Client: The target is a DUF5753 domain-containing protein from Bradyrhizobium: MIIECFGGGIVRLGEPLDFRRFKLVLHADAAPGTEAWPGITLLDDRDALVSIDLVPTLAGRPDDAGWDQRYAEMVDKAREHGWIDAERHAIRAHVERMS

The starting nanobody, numbered sequentially along its chain, is: EVQLVESGGGLVKPGGSLRLSCAASGFTLGQYGMAWFRQAPGKEREFVSKINLKGKTDYADSVKGRFTISRDNAKNSLYLQMNSLRAEDTAVYYCARAKPFDPDDYDIWGQGTLVTVSS

Computed backbone of the complex, before any changes:
């Protein structure tokens, strides 16, 4: 599952049926030094926090029955591995940059 | 800036001990899986040891019982205690930070510290 950040504060959900992976992609028009994406906190050049509650609201989320339950199961597994920031209610994601 | 800096390498005789340190800056080390790798001259980088966020450790078979990985979250540092050193342990040692959701993929690497085991 990919959290795709674009210029103008636009966020979309890519690969929404892949519950085994989770990362953030900054597209070439994204300018993290001068703009922000609601529900996303850039911690450093290669790491971010993504609000658990943001992801189901994103464009690209399928209308597939059971998606919400599978997403909740992915979050539970991520918590077991230590990839959840409980205080911020967020998923830790590796950041990739597209040039 | 996110950095990992290794130290504590040096020259040691066979059977001796060294303790390597890895200082993290720009991030909280205890929120990530961390690992040690090594690379001998002319060889590929190989896994040595790793520790997850919950303190579970794993070791390459070649170092089990001789090497101990640990961390000190208050000092934001990772350690490798190396005992009963052998000539084949001669390498540059690197610390690395694991990616979330990819526990065997690493996104931050240190510059390395040289360990030489020689008479």
């Amino acid at each position: 599952m990919i959290i795709e950040c674009f210029g103008g504060g636009i966020v979309r959900l890519g690969e929404p049926l892949d519950f085994r992976r989770f990362k953030l992609v900054l597209h070439a028009d994204a300018a993290p030094g001068t703009e922000a994406w609601p529900g996303i906190t850039l911690l450093d050049d290669r790491d971010a926090l993504v609000s658990i509650d943001l992801v189901p609201t994103l464009a690209g989320r399928p209308d597939d029955a059971g998606w919400d339950q599978r997403y909740a199961e992915m979050v539970d597994k991520a918590r077991e591995h230590g990839w959840i920031d409980a205080e911020r209610h967020a998923i830790r994601a590796h950041v990739e940059r597209m040039s | 800036e996110v950095q990992l800096v290794e130290s504590g390498g040096g020259l040691v005789k066979p059977g001796g001990s060294l303790r390597l340190s890895c200082a993290a800056s720009g991030f909280t080390l205890g929120q990530y899986g961390m690992a040690w790798f090594r690379q001998a001259p002319g060889k590929e980088r190989e896994f040595v040891s790793k520790i997850n966020l919950k303190g579970k450790t794993d070791y390459a078979d070649s170092v089990k019982g001789r090497f101990t990985i640990s961390r000190d979250n208050a000092k934001n540092s990772l350690y490798l205690q190396m005992n009963s050193l052998r000539a084949e342990d001669t390498a540059v040692y690197y610390c690395a930070r694991a990616k979330p959701f990819d526990p065997d993929d690493y996104d931050i690497w240190g510059q390395g510290t040289l360990v030489t085991v020689s008479s």

Consultant: All structures and binding outcomes here are computed predictions, not assay results.

Client: The first step is L53P, in CDR2, where leucine rests against target G82. Should this variant bind worse than the start?

Consultant: No, it is predicted to bind better and becomes the current lead. Proline keeps the G82 contact and binder K54 joins it, although binder Y32 loses a hydrogen bond to target R92. Proline may steady the loop.

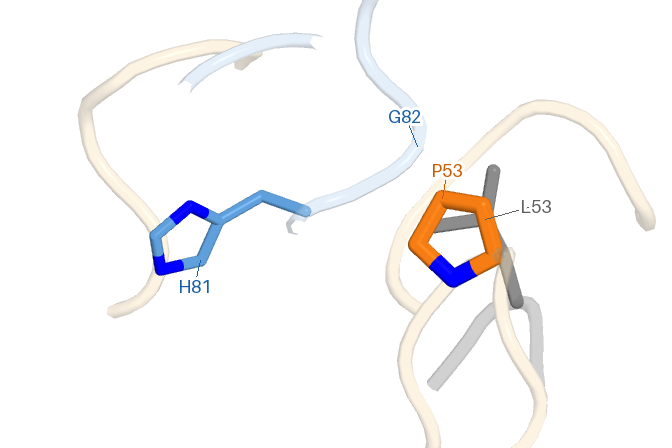
L53P beside target H81 and G82, with the old side chain gray, the new one orange and target residues blue. Throughout, dashed lines are the polar contacts of just the one model drawn; the text follows the consensus of the predictions, so the two can differ.

Client: P53Y replaces that proline on target G82. Does it show enhanced predicted affinity over the current lead?

Consultant: No, diminished, so proline stays. Tyrosine touches target H81 and G82 and hydrogen-bonds to the R79 backbone, but binder Y32, K54 and F101 each lose packing. Its bulk may shift the neighbouring loops.

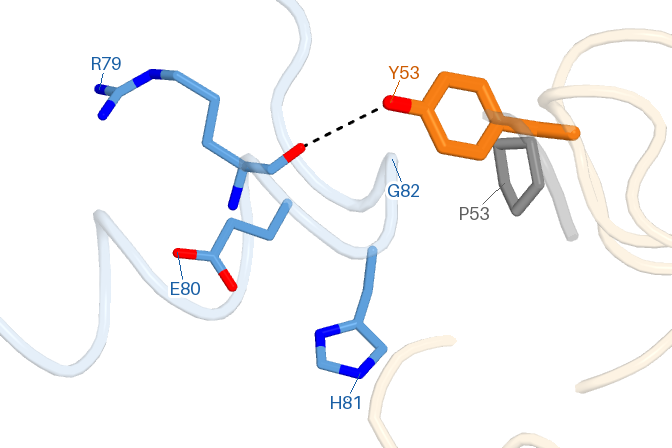
P53Y beside target R79, E80, H81 and G82.

Client: In CDR3, R97 forms a salt bridge with target D44. Is R97Y likely to reinforce the interaction?

Consultant: No, it is predicted to undermine it severely. The variant has no reliable placement on the target, plausibly because neutral tyrosine cannot replace the charge pairing.

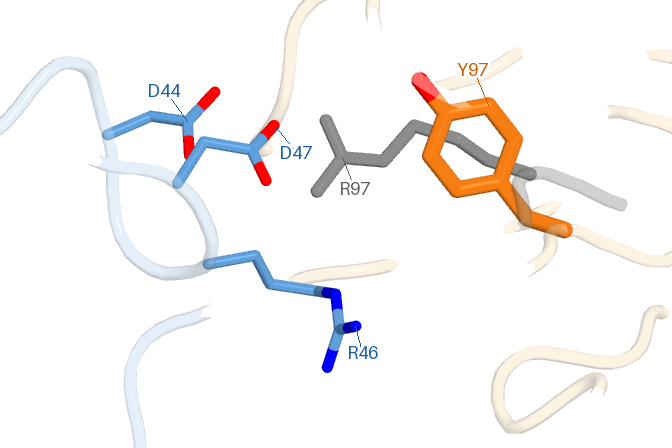
R97Y near target D44, R46 and D47.

Client: Binder F101 sits among target R21, F22, A78, W83 and I91, while binder D107 packs and hydrogen-bonds with target R46 and H94. What do F101W and D107S together do to complex formation?

Consultant: It is predicted to be favoured, and both edits enter the current lead. Tryptophan keeps phenylalanine's contacts, reaches target R20 and M74, and hydrogen-bonds to the R92 backbone. Serine only grazes its neighbours, while binder R97 and P100 gain contact with target D47. The larger ring probably fills the pocket better, though neither edit is tested alone.

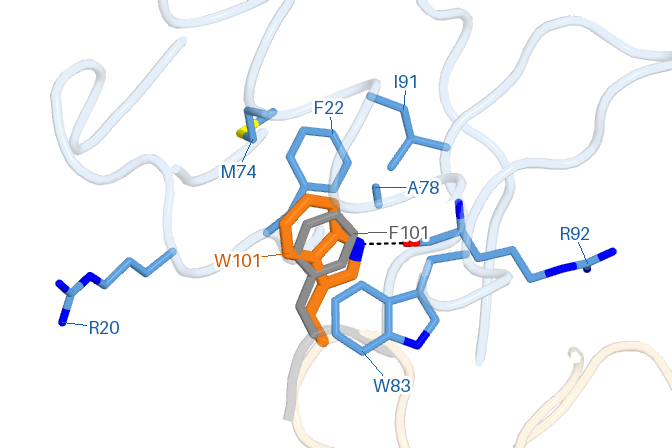
F101W among target R20, F22, M74, A78, W83, I91 and R92.

Client: Next come Y32D, in CDR1, and P53Y, whose old residues touch target D47 and G82 respectively. Should this variant bind worse than the current lead?

Consultant: Yes, far worse, by prediction. Aspartate forms a salt bridge with target R92 but lies near the negative D47. Tyrosine contacts target E80 through G82, and binder K54 again loses G82. Charge repulsion may compound an already unfavourable tyrosine.

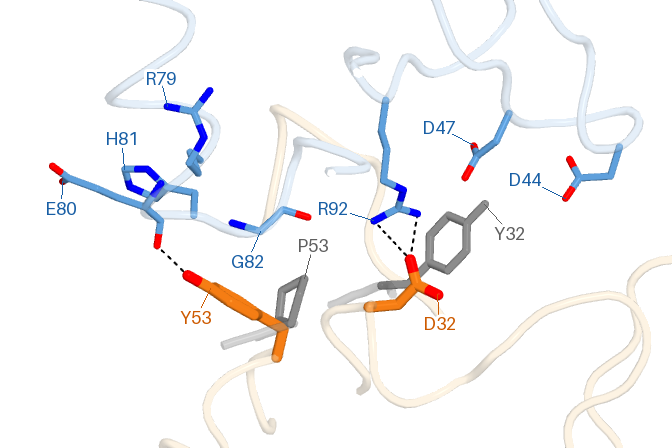
Y32D and P53Y with target D47, R92 and R79 through G82.

Client: Binder R97 now bridges both target D44 and D47. Does R97Y enhance affinity in this setting?

Consultant: No, predicted affinity is greatly diminished. Tyrosine merely brushes target R46 and D47, and binder V2 and P100 lose packing. This acidic patch appears to need a positive partner.

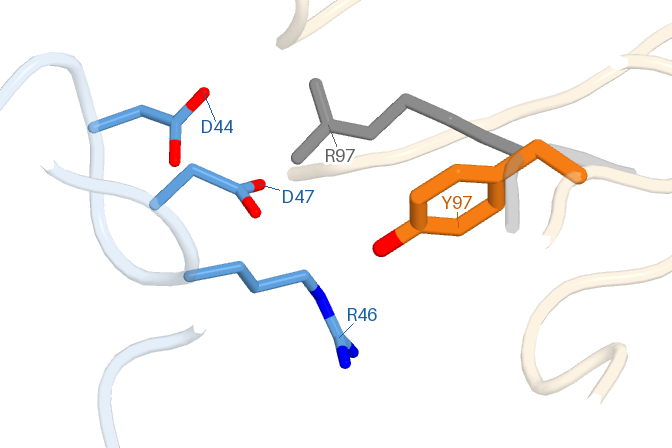
R97Y beside target D44, R46 and D47.

Client: Binder Q31 hydrogen-bonds to target R92, and W101 fills the pocket. Are Q31E and W101Y likely to reinforce the interaction?

Consultant: No, they are expected to weaken it greatly. Glutamate gains a salt bridge with R92, but tyrosine misses target R20, M74 and the R92 backbone. The pocket losses may outweigh the new charge pair, though the edits are not separated.

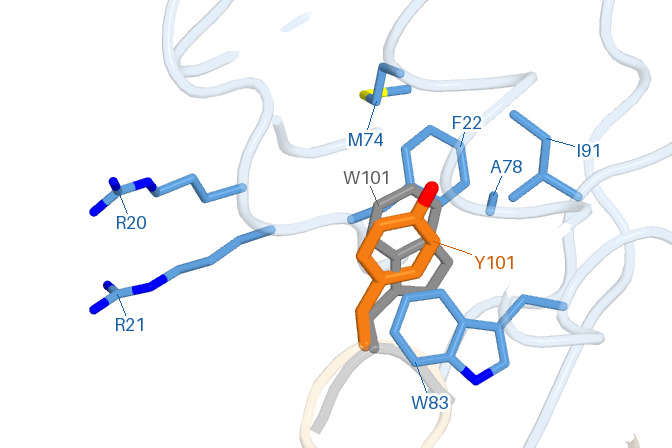
W101Y among target R20, R21, F22, M74, A78, W83 and I91.

Client: Binder P100 lies against target D47, W83, R92, A93 and H94. How does P100N affect complex formation?

Consultant: It is predicted to be disfavoured. Asparagine gives up H94 and hydrogen-bonds to D47, as does binder Y32, while binder R97 loses its D47 salt bridge. Proline's ring may hold CDR3 in a better-fitting shape.

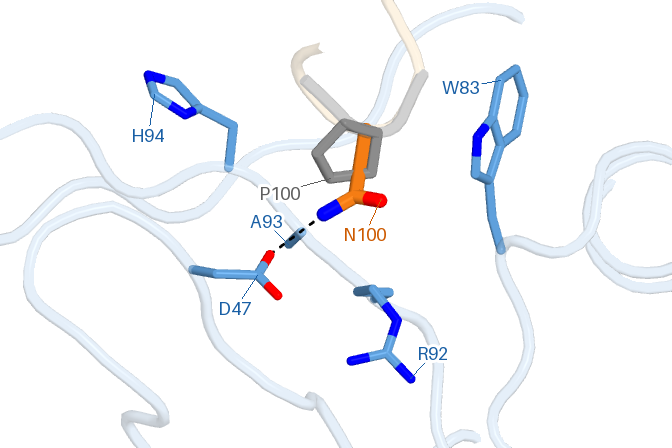
P100N against target D47, W83, R92, A93 and H94.

Client: This step combines Y32L, W101V and S107F. The old residues respectively touch target D47, fill the pocket, and graze target R46 and H94. Should binding be worse?

Consultant: Yes, it is predicted to be far worse. No dependable bound arrangement emerges. Valine is probably too small for the pocket, but the other edits may contribute.

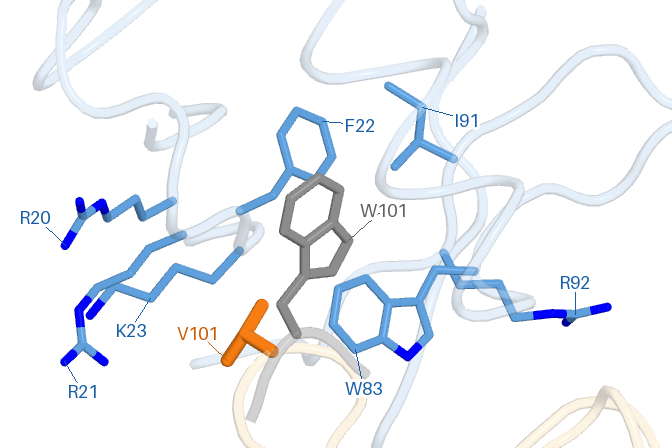
W101V laid onto the earlier design's pose, near target R21, F22, W83 and I91.

Client: Y32K, R97V and W101Q alter the packing on target D47, the salt bridges to D44 and D47, and the pocket residue. Is affinity enhanced?

Consultant: No, computed affinity falls sharply, and the binder's placement is uncertain. Removing both the bridging arginine and the aromatic anchor is a plausible cause.

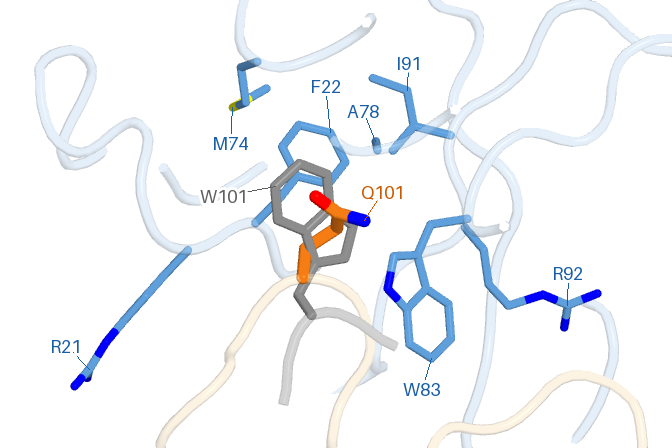
W101Q near target F22, M74, A78, W83 and I91.

Client: Binder Q31 hydrogen-bonds to target R92, while binder N52 and D102 make no lasting target contact. Are Q31N, N52S and D102E likely to reinforce the interaction?

Consultant: Yes, reinforcement is predicted, and all three join the current lead. Asparagine touches R92 without the hydrogen bond, the other two still lack steady contacts, and binder Y32 loses packing on target D47. These contacts do not explain the gain.

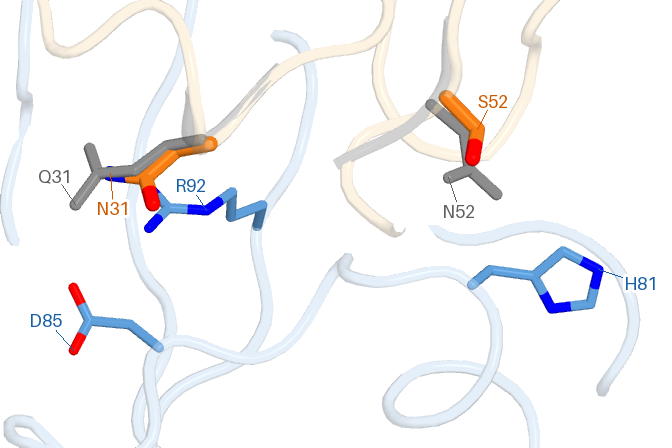
Q31N and N52S with target H81, D85 and R92.

Client: Binder Y32 now only skims target L43, D47 and R92, and S107 has a backbone hydrogen bond to target R46. What do you predict for Y32V with S107E?

Consultant: Complex formation should be about unaffected, so the current lead stays. Valine skims D47. Glutamate adds packing on target R46 and H94 and a hydrogen bond to H94, but approaches the negative D47, while binder P100 loses target W83. Gains and costs may cancel.

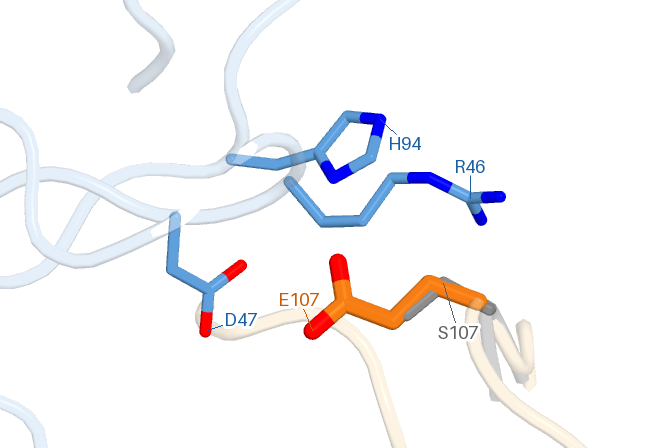
S107E beside target R46, D47 and H94.

Client: Take Y32S, K99Q and I108F, where tyrosine makes only glancing contact, lysine leans on target H94 and isoleucine on target R46. Should this variant bind worse?

Consultant: Yes, the prediction is far worse. Serine hydrogen-bonds to target D47 and glutamine keeps H94, but phenylalanine loses R46, and binder V2, P53 and K54 shed contacts. The whole binder may shift, with no single edit clearly responsible.

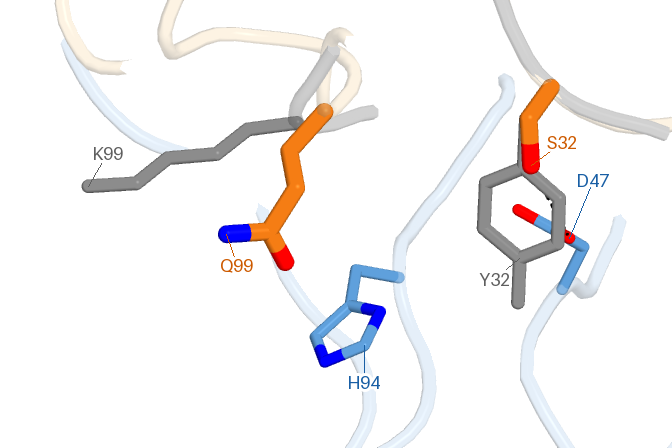
Y32S and K99Q near target D47 and H94, with the old binder laid onto the new pose.

Client: N31L, P53Y and W101Y replace residues on target R92, on G82 and in the pocket. Is affinity enhanced over the current lead?

Consultant: No, modelled affinity is much diminished, with no trustworthy placement. Both tyrosines appear in earlier unfavourable variants, so either may contribute.

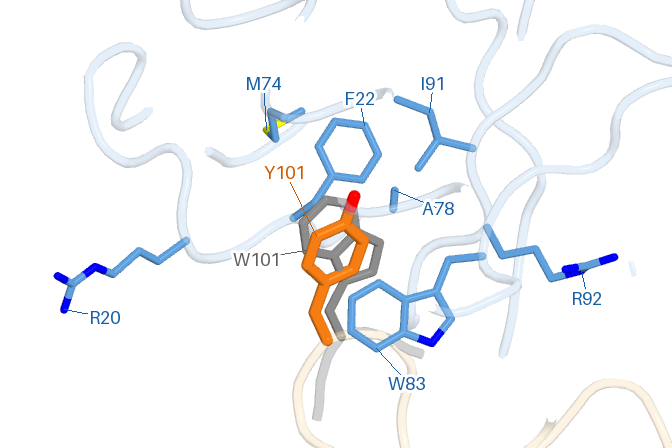
W101Y near target R20, F22, M74, W83 and R92.

Client: What about P53G, W101Y and S107T, where the old residues meet target G82, the pocket and R46? Is reinforcement likely?

Consultant: No, the interaction is predicted to be badly undermined, and the binder finds no settled position. Glycine may loosen CDR2 while tyrosine underfills the pocket, but neither effect is isolated.

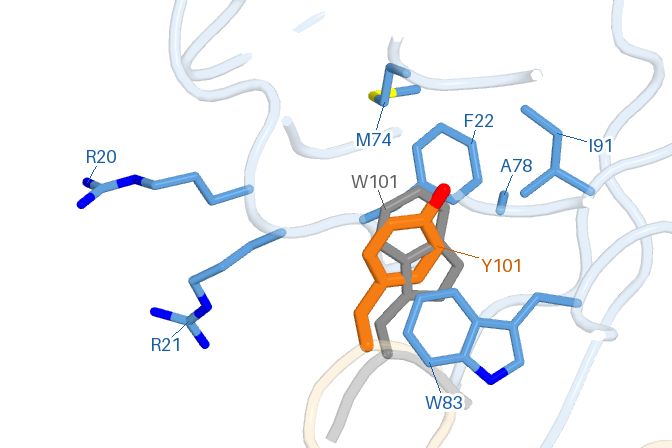
W101Y with target R20, R21, F22, M74 and W83.

Client: Binder P100 still touches target D47, W83, R92, A93 and H94. What does P100V do to complex formation?

Consultant: It is predicted to be disfavoured. Valine keeps W83, R92 and A93 but loses D47 and H94, although binder Y32 picks up D47. As with asparagine, proline's shape seems hard to replace.

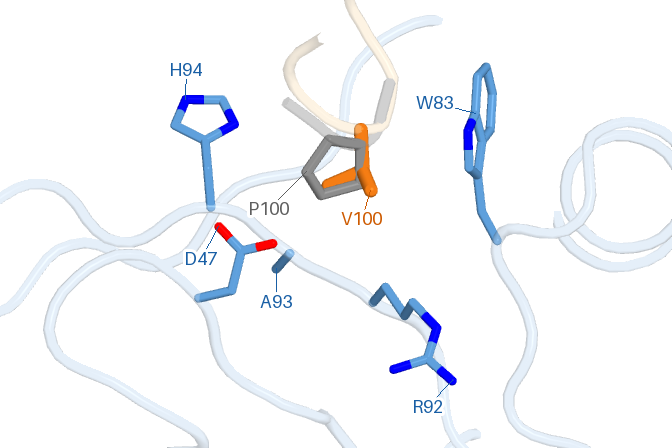
P100V against target D47, W83, R92, A93 and H94.

Client: Which design comes out best overall?

Consultant: The one carrying Q31N, N52S, L53P, F101W, D102E and D107S, which has a confidently modelled interface and is predicted to bind far better than the start: EVQLVESGGGLVKPGGSLRLSCAASGFTLGNYGMAWFRQAPGKEREFVSKISPKGKTDYADSVKGRFTISRDNAKNSLYLQMNSLRAEDTAVYYCARAKPWEPDDYSIWGQGTLVTVSS

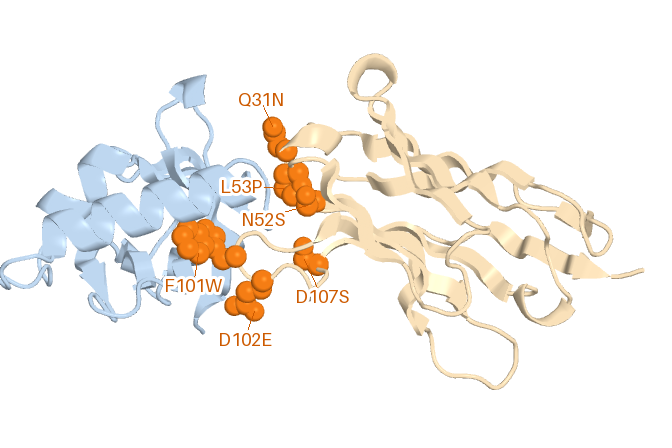
The whole final complex, with the target pale blue, the binder pale orange and side chains that differ from the start as orange spheres.

Client: What does this target want from a binder?

Consultant: The predictions favour an interface carried by CDR3: tryptophan at 101 in the largely hydrophobic pocket around target F22, M74 and W83, proline at 100 against target R92 through H94, and arginine at 97 pairing with target D44 and D47. In CDR2, they favour proline at 53 against target G82. Binder positions 32 and 107 seem to tolerate some change.

They argue against losing the positive charge at binder 97, replacing proline at 100 or putting tyrosine at 53. Smaller residues at 101 and an acid at 32 also look unfavourable, though that evidence comes mostly from combined edits.